Researcher: Which surface of ribosomal protein L7AE, from Bacillales incertae sedis, does this nanobody cover?

The target sequence is MAYDELRRASRRIVGAKAVRRALEAGGVRLVVVARDAEEHVIAPIVALARRTGVPIELVDSMVELGRASGIDVGASVVALPREEE

The starting nanobody is QVQLVESGGGLVQAGGSLRLSCAASGFISSDLPKYWYRQAPGKEREWVAAINGGGDITRYADSVKGRFTISRDNAKNTVYLQMNSLKPEDTAVYYCNVLDDRDIANMRHYWGQGTQVTVSA

A model of the two together, with the target as the first chain:
């Protein structure tokens, strides 16, 4: 589920700060969170996604999430924007 | 233990309607966000609709927007999906899902067994 969504997406929002801002703006259709990311990093994102109704997908590691997002480093959280904005 | 039981699936003609229900049990709180997903034969499972704990914020996939309505009854710990103007491409197994985010270190999705919806031309 999450990996196929990440692979097909034309744009990705990477990093906790950027994802938080995107969720606040209301332009996010999916949030992907790495299970091995630090709780304090992902907790505000989860709370905001829960409050706004944006679905959350989980992947096992930051390394895998970074790789699936096309970057050479790990990622704690990635968001996919709505396609018809 | 968390248990999710979907119901309301069936065979319906294109243009028809169905209402799916998902009864949840074993939860301490009925305010967790709930989701509907679906999986068509040979396709990946895809998100369909979401509702927050308060029921005041709903979201839909573009493919169903305007035709499907998610709602919840927290007293019954039940979430619904009203599906109108059904199309053959809506044919899928529909899954109820809850994200338990009360403990971030152990955050997880819980899935129901699914209910089959078949829309004939």

Modeller: It covers a helical face running from target E39 to R50, the following loop and strand through L58, and the N-terminus. Numbering is sequential along each chain, not by an antibody scheme. All structures and binding changes here are computed predictions, not measurements.

Researcher: What does R108P do in CDR3?

Modeller: It ranks worse than the start. The arginine only grazes target R35 and L58, and with proline the complex cannot be placed reliably. Proline may distort the backbone between binder M107 and H109, which both hydrogen-bond to the target.

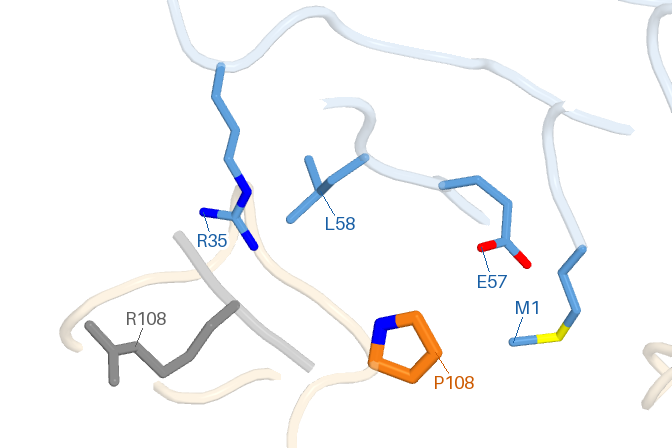
R108P overlaid on the earlier pose near target M1, R35, E57 and L58, with the old side chain gray, the new one orange and target residues blue. In every panel, a dashed line is a polar contact in that particular model; the text counts only contacts that most of the models share.

Researcher: And D31R, in CDR1?

Modeller: The ranking is about the same. Aspartate has a salt bridge and a backbone hydrogen bond with target R50, which arginine hardly reaches. The contacts don't explain why that loss is tolerated.

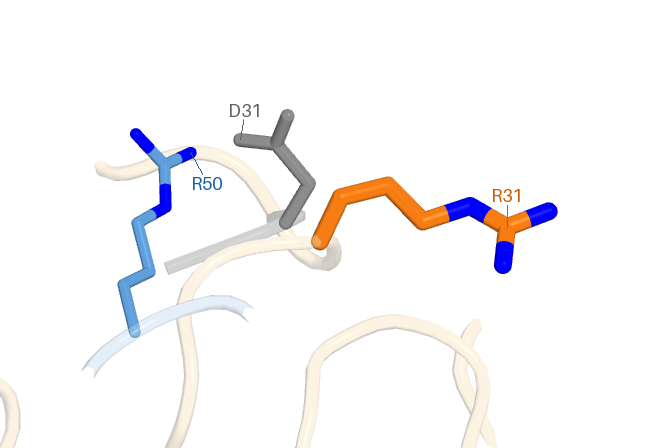
D31R beside target R50.

Researcher: What about D101G+R108W in CDR3?

Modeller: This candidate ranks worse. Binder D101 lies against target V46 and R50, pairing with the latter's charge, while the mutant has no dependable pose. Glycine removes that side chain and may loosen the loop, but the bulky tryptophan could also be responsible.

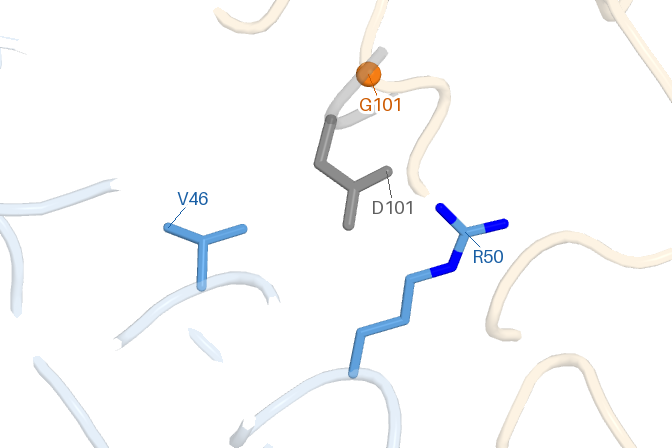
D101G overlaid on the earlier pose, with target V46 and R50.

Researcher: How does S30D+P33Q fare in CDR1?

Modeller: It ranks better and becomes the running best. Binder position 30 has no lasting target contact either way, and glutamine rests on target R50 as proline did. Elsewhere, binder R59 gains a hydrogen bond to the target G53 backbone. Replacing proline may let the loop settle differently, but neither mutation is isolated.

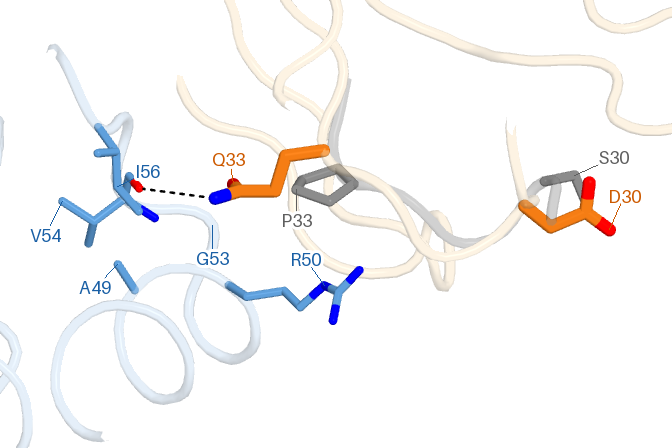
S30D+P33Q with target A49, R50, G53, V54 and I56.

Researcher: What happens with I28T, in the same loop?

Modeller: It ranks level with the running best and is not kept. Neither side chain steadily contacts the target, which probably explains the indifference.

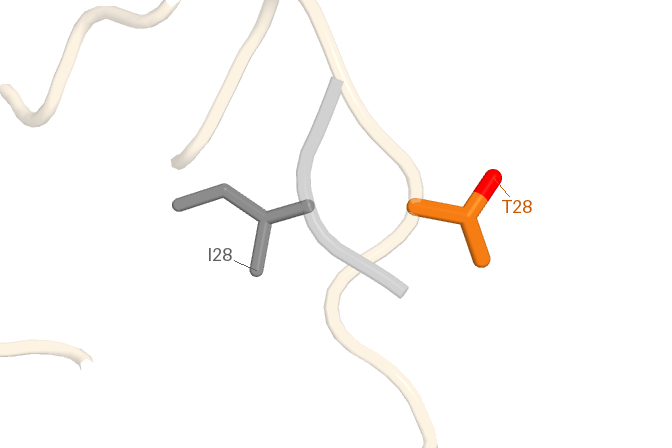
I28T, with no target residue near enough to draw.

Researcher: And I104W in CDR3?

Modeller: That is expected to be a weaker binder. Isoleucine fits against target E39, I42, A43 and V46. Tryptophan keeps the first two but trades the others for target V33, A34 and R35, and binder H109 loses its packing against target L58. The ring seems too large for isoleucine's seat on the helix.

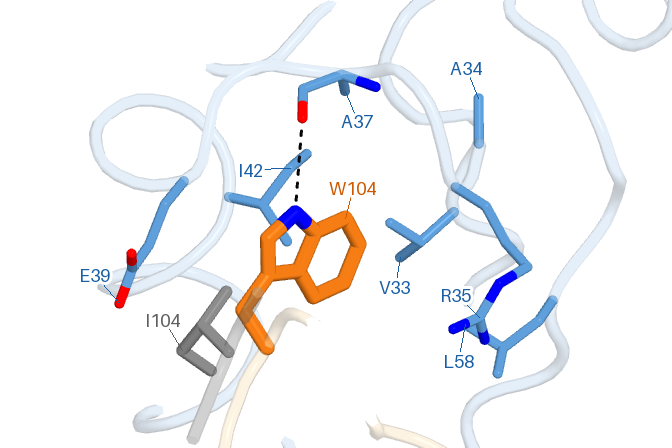
I104W among target V33, A34, R35, E39 and I42.

Researcher: What comes of Y35L+A50L, spanning CDR1 and CDR2?

Modeller: The pair ranks better and is carried forward. Binder Y35 lies on target P55 and hydrogen-bonds to the target I56 backbone, whereas L35 only brushes that proline. However, binder L50 covers target G53 and P55, where alanine scarcely reached G53. Added nonpolar packing may outweigh the lost bond, though both mutations arrive together.

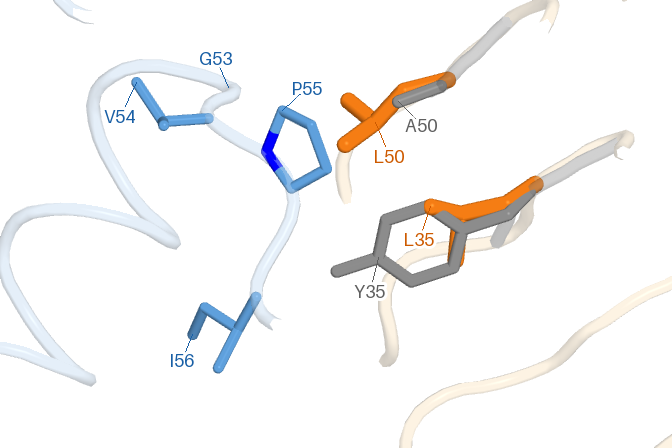
Y35L+A50L against target G53, V54, P55 and I56.

Researcher: What about N52E in CDR2?

Modeller: This is expected to be a stronger binder and becomes the running best. Asparagine merely skims target R50 and R51. The longer, negative glutamate packs against R50 and forms a salt bridge, a plausible source of the gain. Binder Q33 also picks up a hydrogen bond to the target I56 backbone.

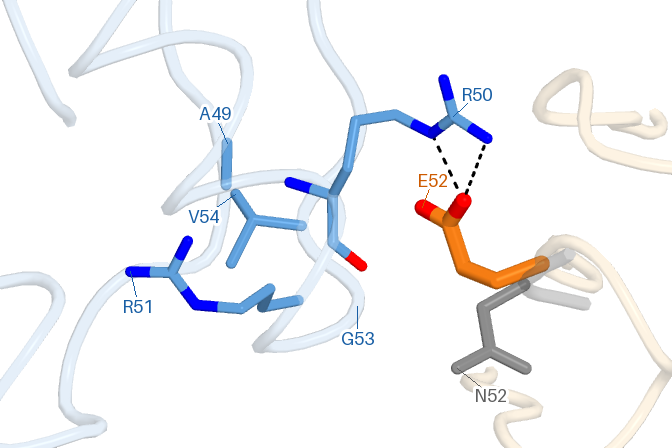
N52E near target R50, R51 and G53.

Researcher: And I57A, also in CDR2?

Modeller: It ranks far worse. Isoleucine makes only glancing contact with target R50, R51 and G53, and alanine has no steady contact. Binder Q33 also loses hydrogen bonds to the target V54 and I56 backbones, and binder L35 slips off target P55. Such a large drop suggests that isoleucine braces the surrounding interface.

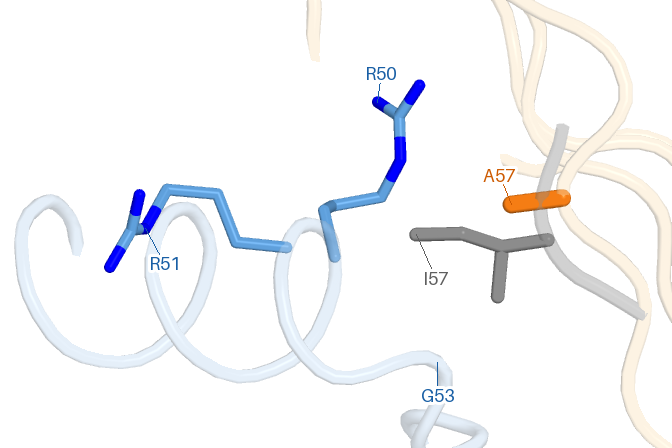
I57A with target R50, R51 and G53.

Researcher: How does R59N, further along CDR2, compare?

Modeller: It ranks better, so it joins the running best. Arginine hydrogen-bonds to the target T52 backbone and leans on target G53; asparagine bonds to the G53 backbone instead. Binder D101 gains packing against target R50, although the same Q33 bonds and L35 packing disappear, so those losses alone probably don't explain I57A. A short, neutral amide may suit this loop, with positive target R82 nearby.

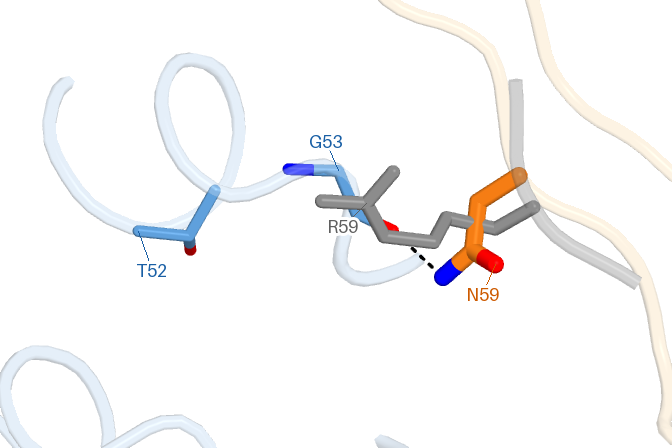
R59N beside target T52 and G53.

Researcher: What does G53A do in the binder's CDR2?

Modeller: The ranking hardly moves, and glycine stays. It only grazes target R50, and alanine has no persistent contact, so little seems to be at stake.

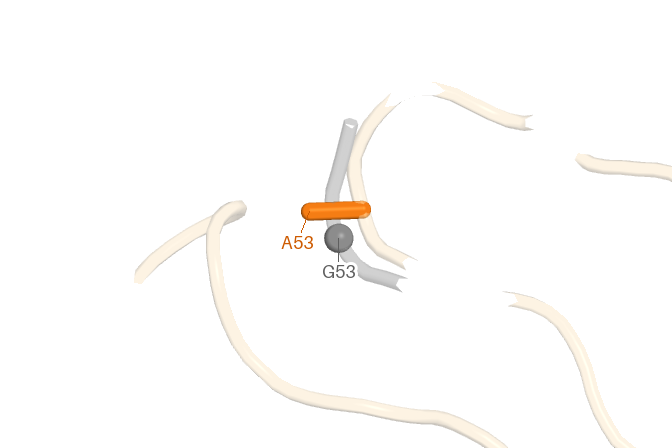
Binder G53A, with no target residue close enough to show.

Researcher: And D101T+I104V in CDR3?

Modeller: This candidate ranks about the same and is not adopted. Threonine still lies against target V46 and R50, with a hydrogen bond replacing the salt bridge. Valine keeps target E39, I42 and A43 but misses V46. Binder Q33 regains its bonds to the target backbone, perhaps compensating.

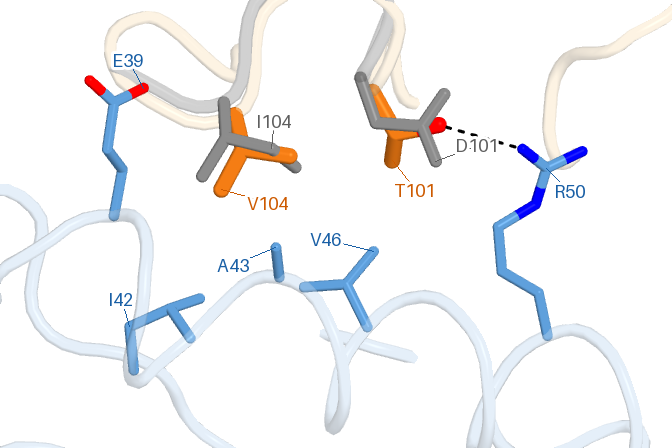
D101T+I104V along target E39, I42, A43, V46 and R50.

Researcher: What about L50A in CDR2?

Modeller: The reversion ranks worse. Leucine spans target G53, V54 and P55, while alanine barely reaches G53. New contacts from binder L35 and N59 don't make up the difference. This isolates binder L50 and suggests that its nonpolar bulk matters.

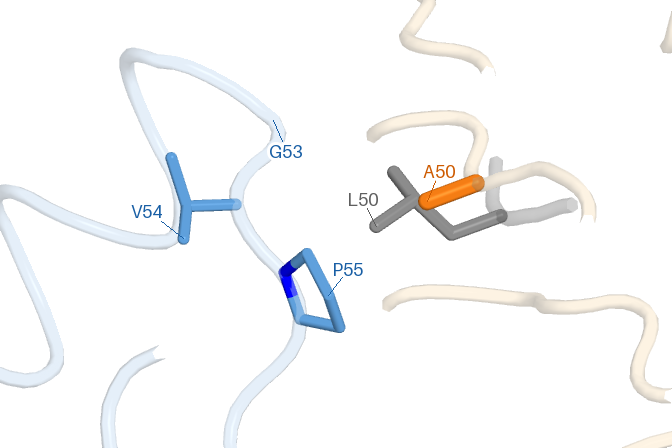
L50A opposite target G53, V54 and P55.

Researcher: How does I57A+I104V fare, across CDR2 and CDR3?

Modeller: A weaker binder is expected. Binder I57 now rests on target R51, a contact alanine loses. Valine again misses target V46, and binder D101 loses packing against target R50. The earlier candidates make I57A the likelier cause, though this pair cannot establish that.

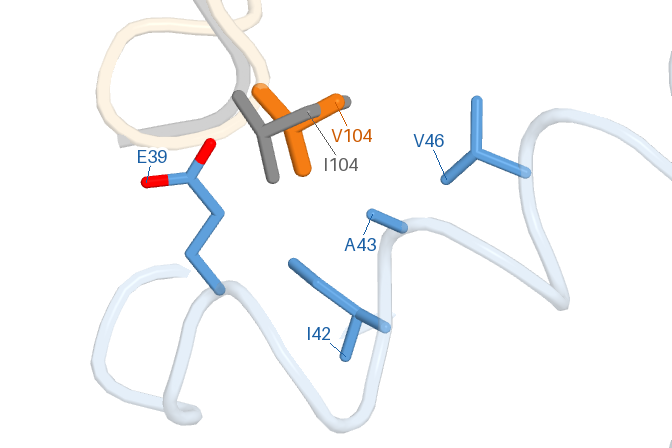
I104V with target E39, I42, A43 and V46.

Researcher: And I104H+A105H in CDR3?

Modeller: It ranks worse. Binder H104 keeps target E39, I42 and A43 but loses V46, while position 105 brushes target E39 either way. Valine lost V46 too in a candidate that held level, so histidine's polarity or shape may matter, at either position.

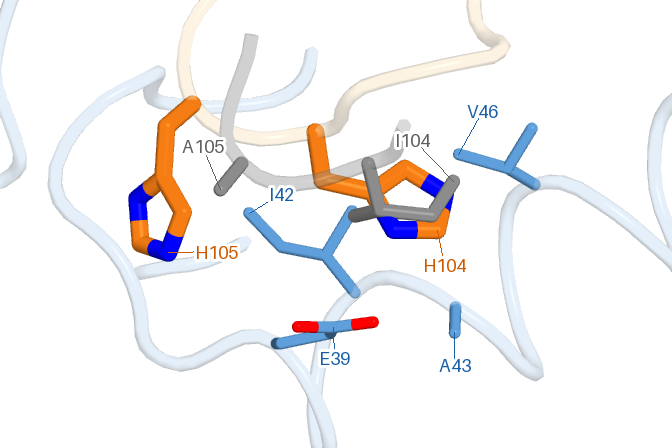
I104H+A105H near target E39, I42, A43 and V46.

Researcher: What comes of L32F+A105S, in CDR1 and CDR3?

Modeller: The ranking is essentially unchanged, and neither is kept. Phenylalanine skims target R50 as leucine did. Serine retains alanine's faint contact with target E39 and adds one with target R35. Both positions appear peripheral.

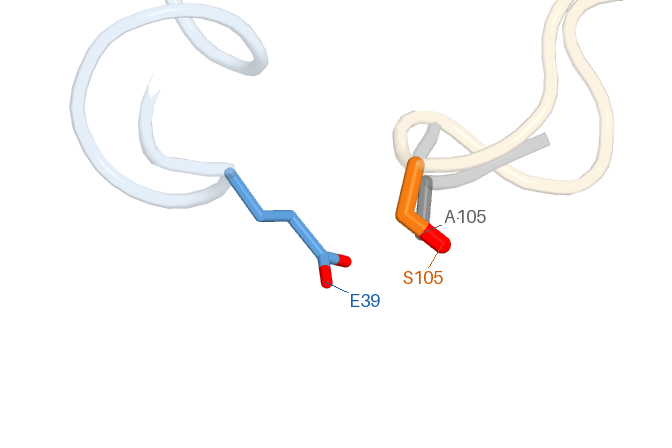
A105S beside target E39.

Researcher: What about M107V in CDR3?

Modeller: It is expected to be a weaker binder. Valine preserves the backbone hydrogen bond to target R35 and the packing against target L58, but loses target V46, as does binder I104. Methionine's length and flexibility probably let it bridge helix and strand.

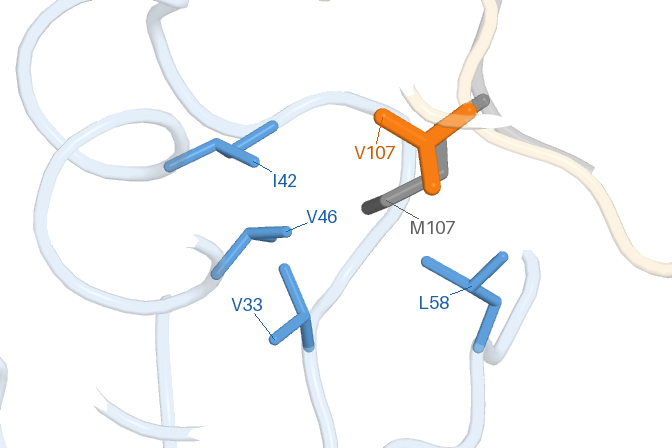
M107V among target V33, I42, V46 and L58.

Researcher: Which design is best overall?

Modeller: The one carrying S30D+P33Q+Y35L+A50L+N52E+R59N. It ranks far better than the start, and its interface is confidently predicted.

Its sequence is QVQLVESGGGLVQAGGSLRLSCAASGFISDDLQKLWYRQAPGKEREWVALIEGGGDITNYADSVKGRFTISRDNAKNTVYLQMNSLKPEDTAVYYCNVLDDRDIANMRHYWGQGTQVTVSA

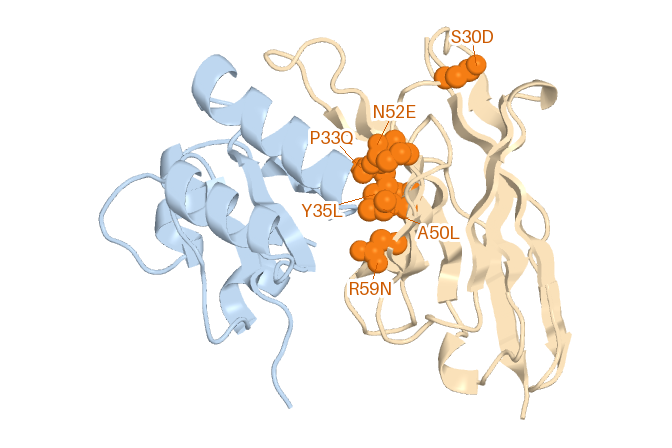
The final complex, with the target pale blue, the binder pale orange and side chains that differ from the start as orange spheres.

Researcher: So what does this target want from a binder?

Modeller: In CDR2, the predictions favor leucine at 50 over the target's G53 to P55 loop, glutamate at 52 against target R50, isoleucine at 57 beside target R51, and asparagine at 59 bonding to the loop's backbone. In CDR3, they favor a polar partner for target R50 at 101, a branched aliphatic residue at 104 on the helix, and methionine at 107 reaching target V46 and L58.

Binder positions 28, 31, 32 and 53 tolerate the substitutions tried. The predictions argue against alanine at 50 or 57, valine at 107, tryptophan at 104 and proline at 108, and against the pairs D101G+R108W and I104H+A105H.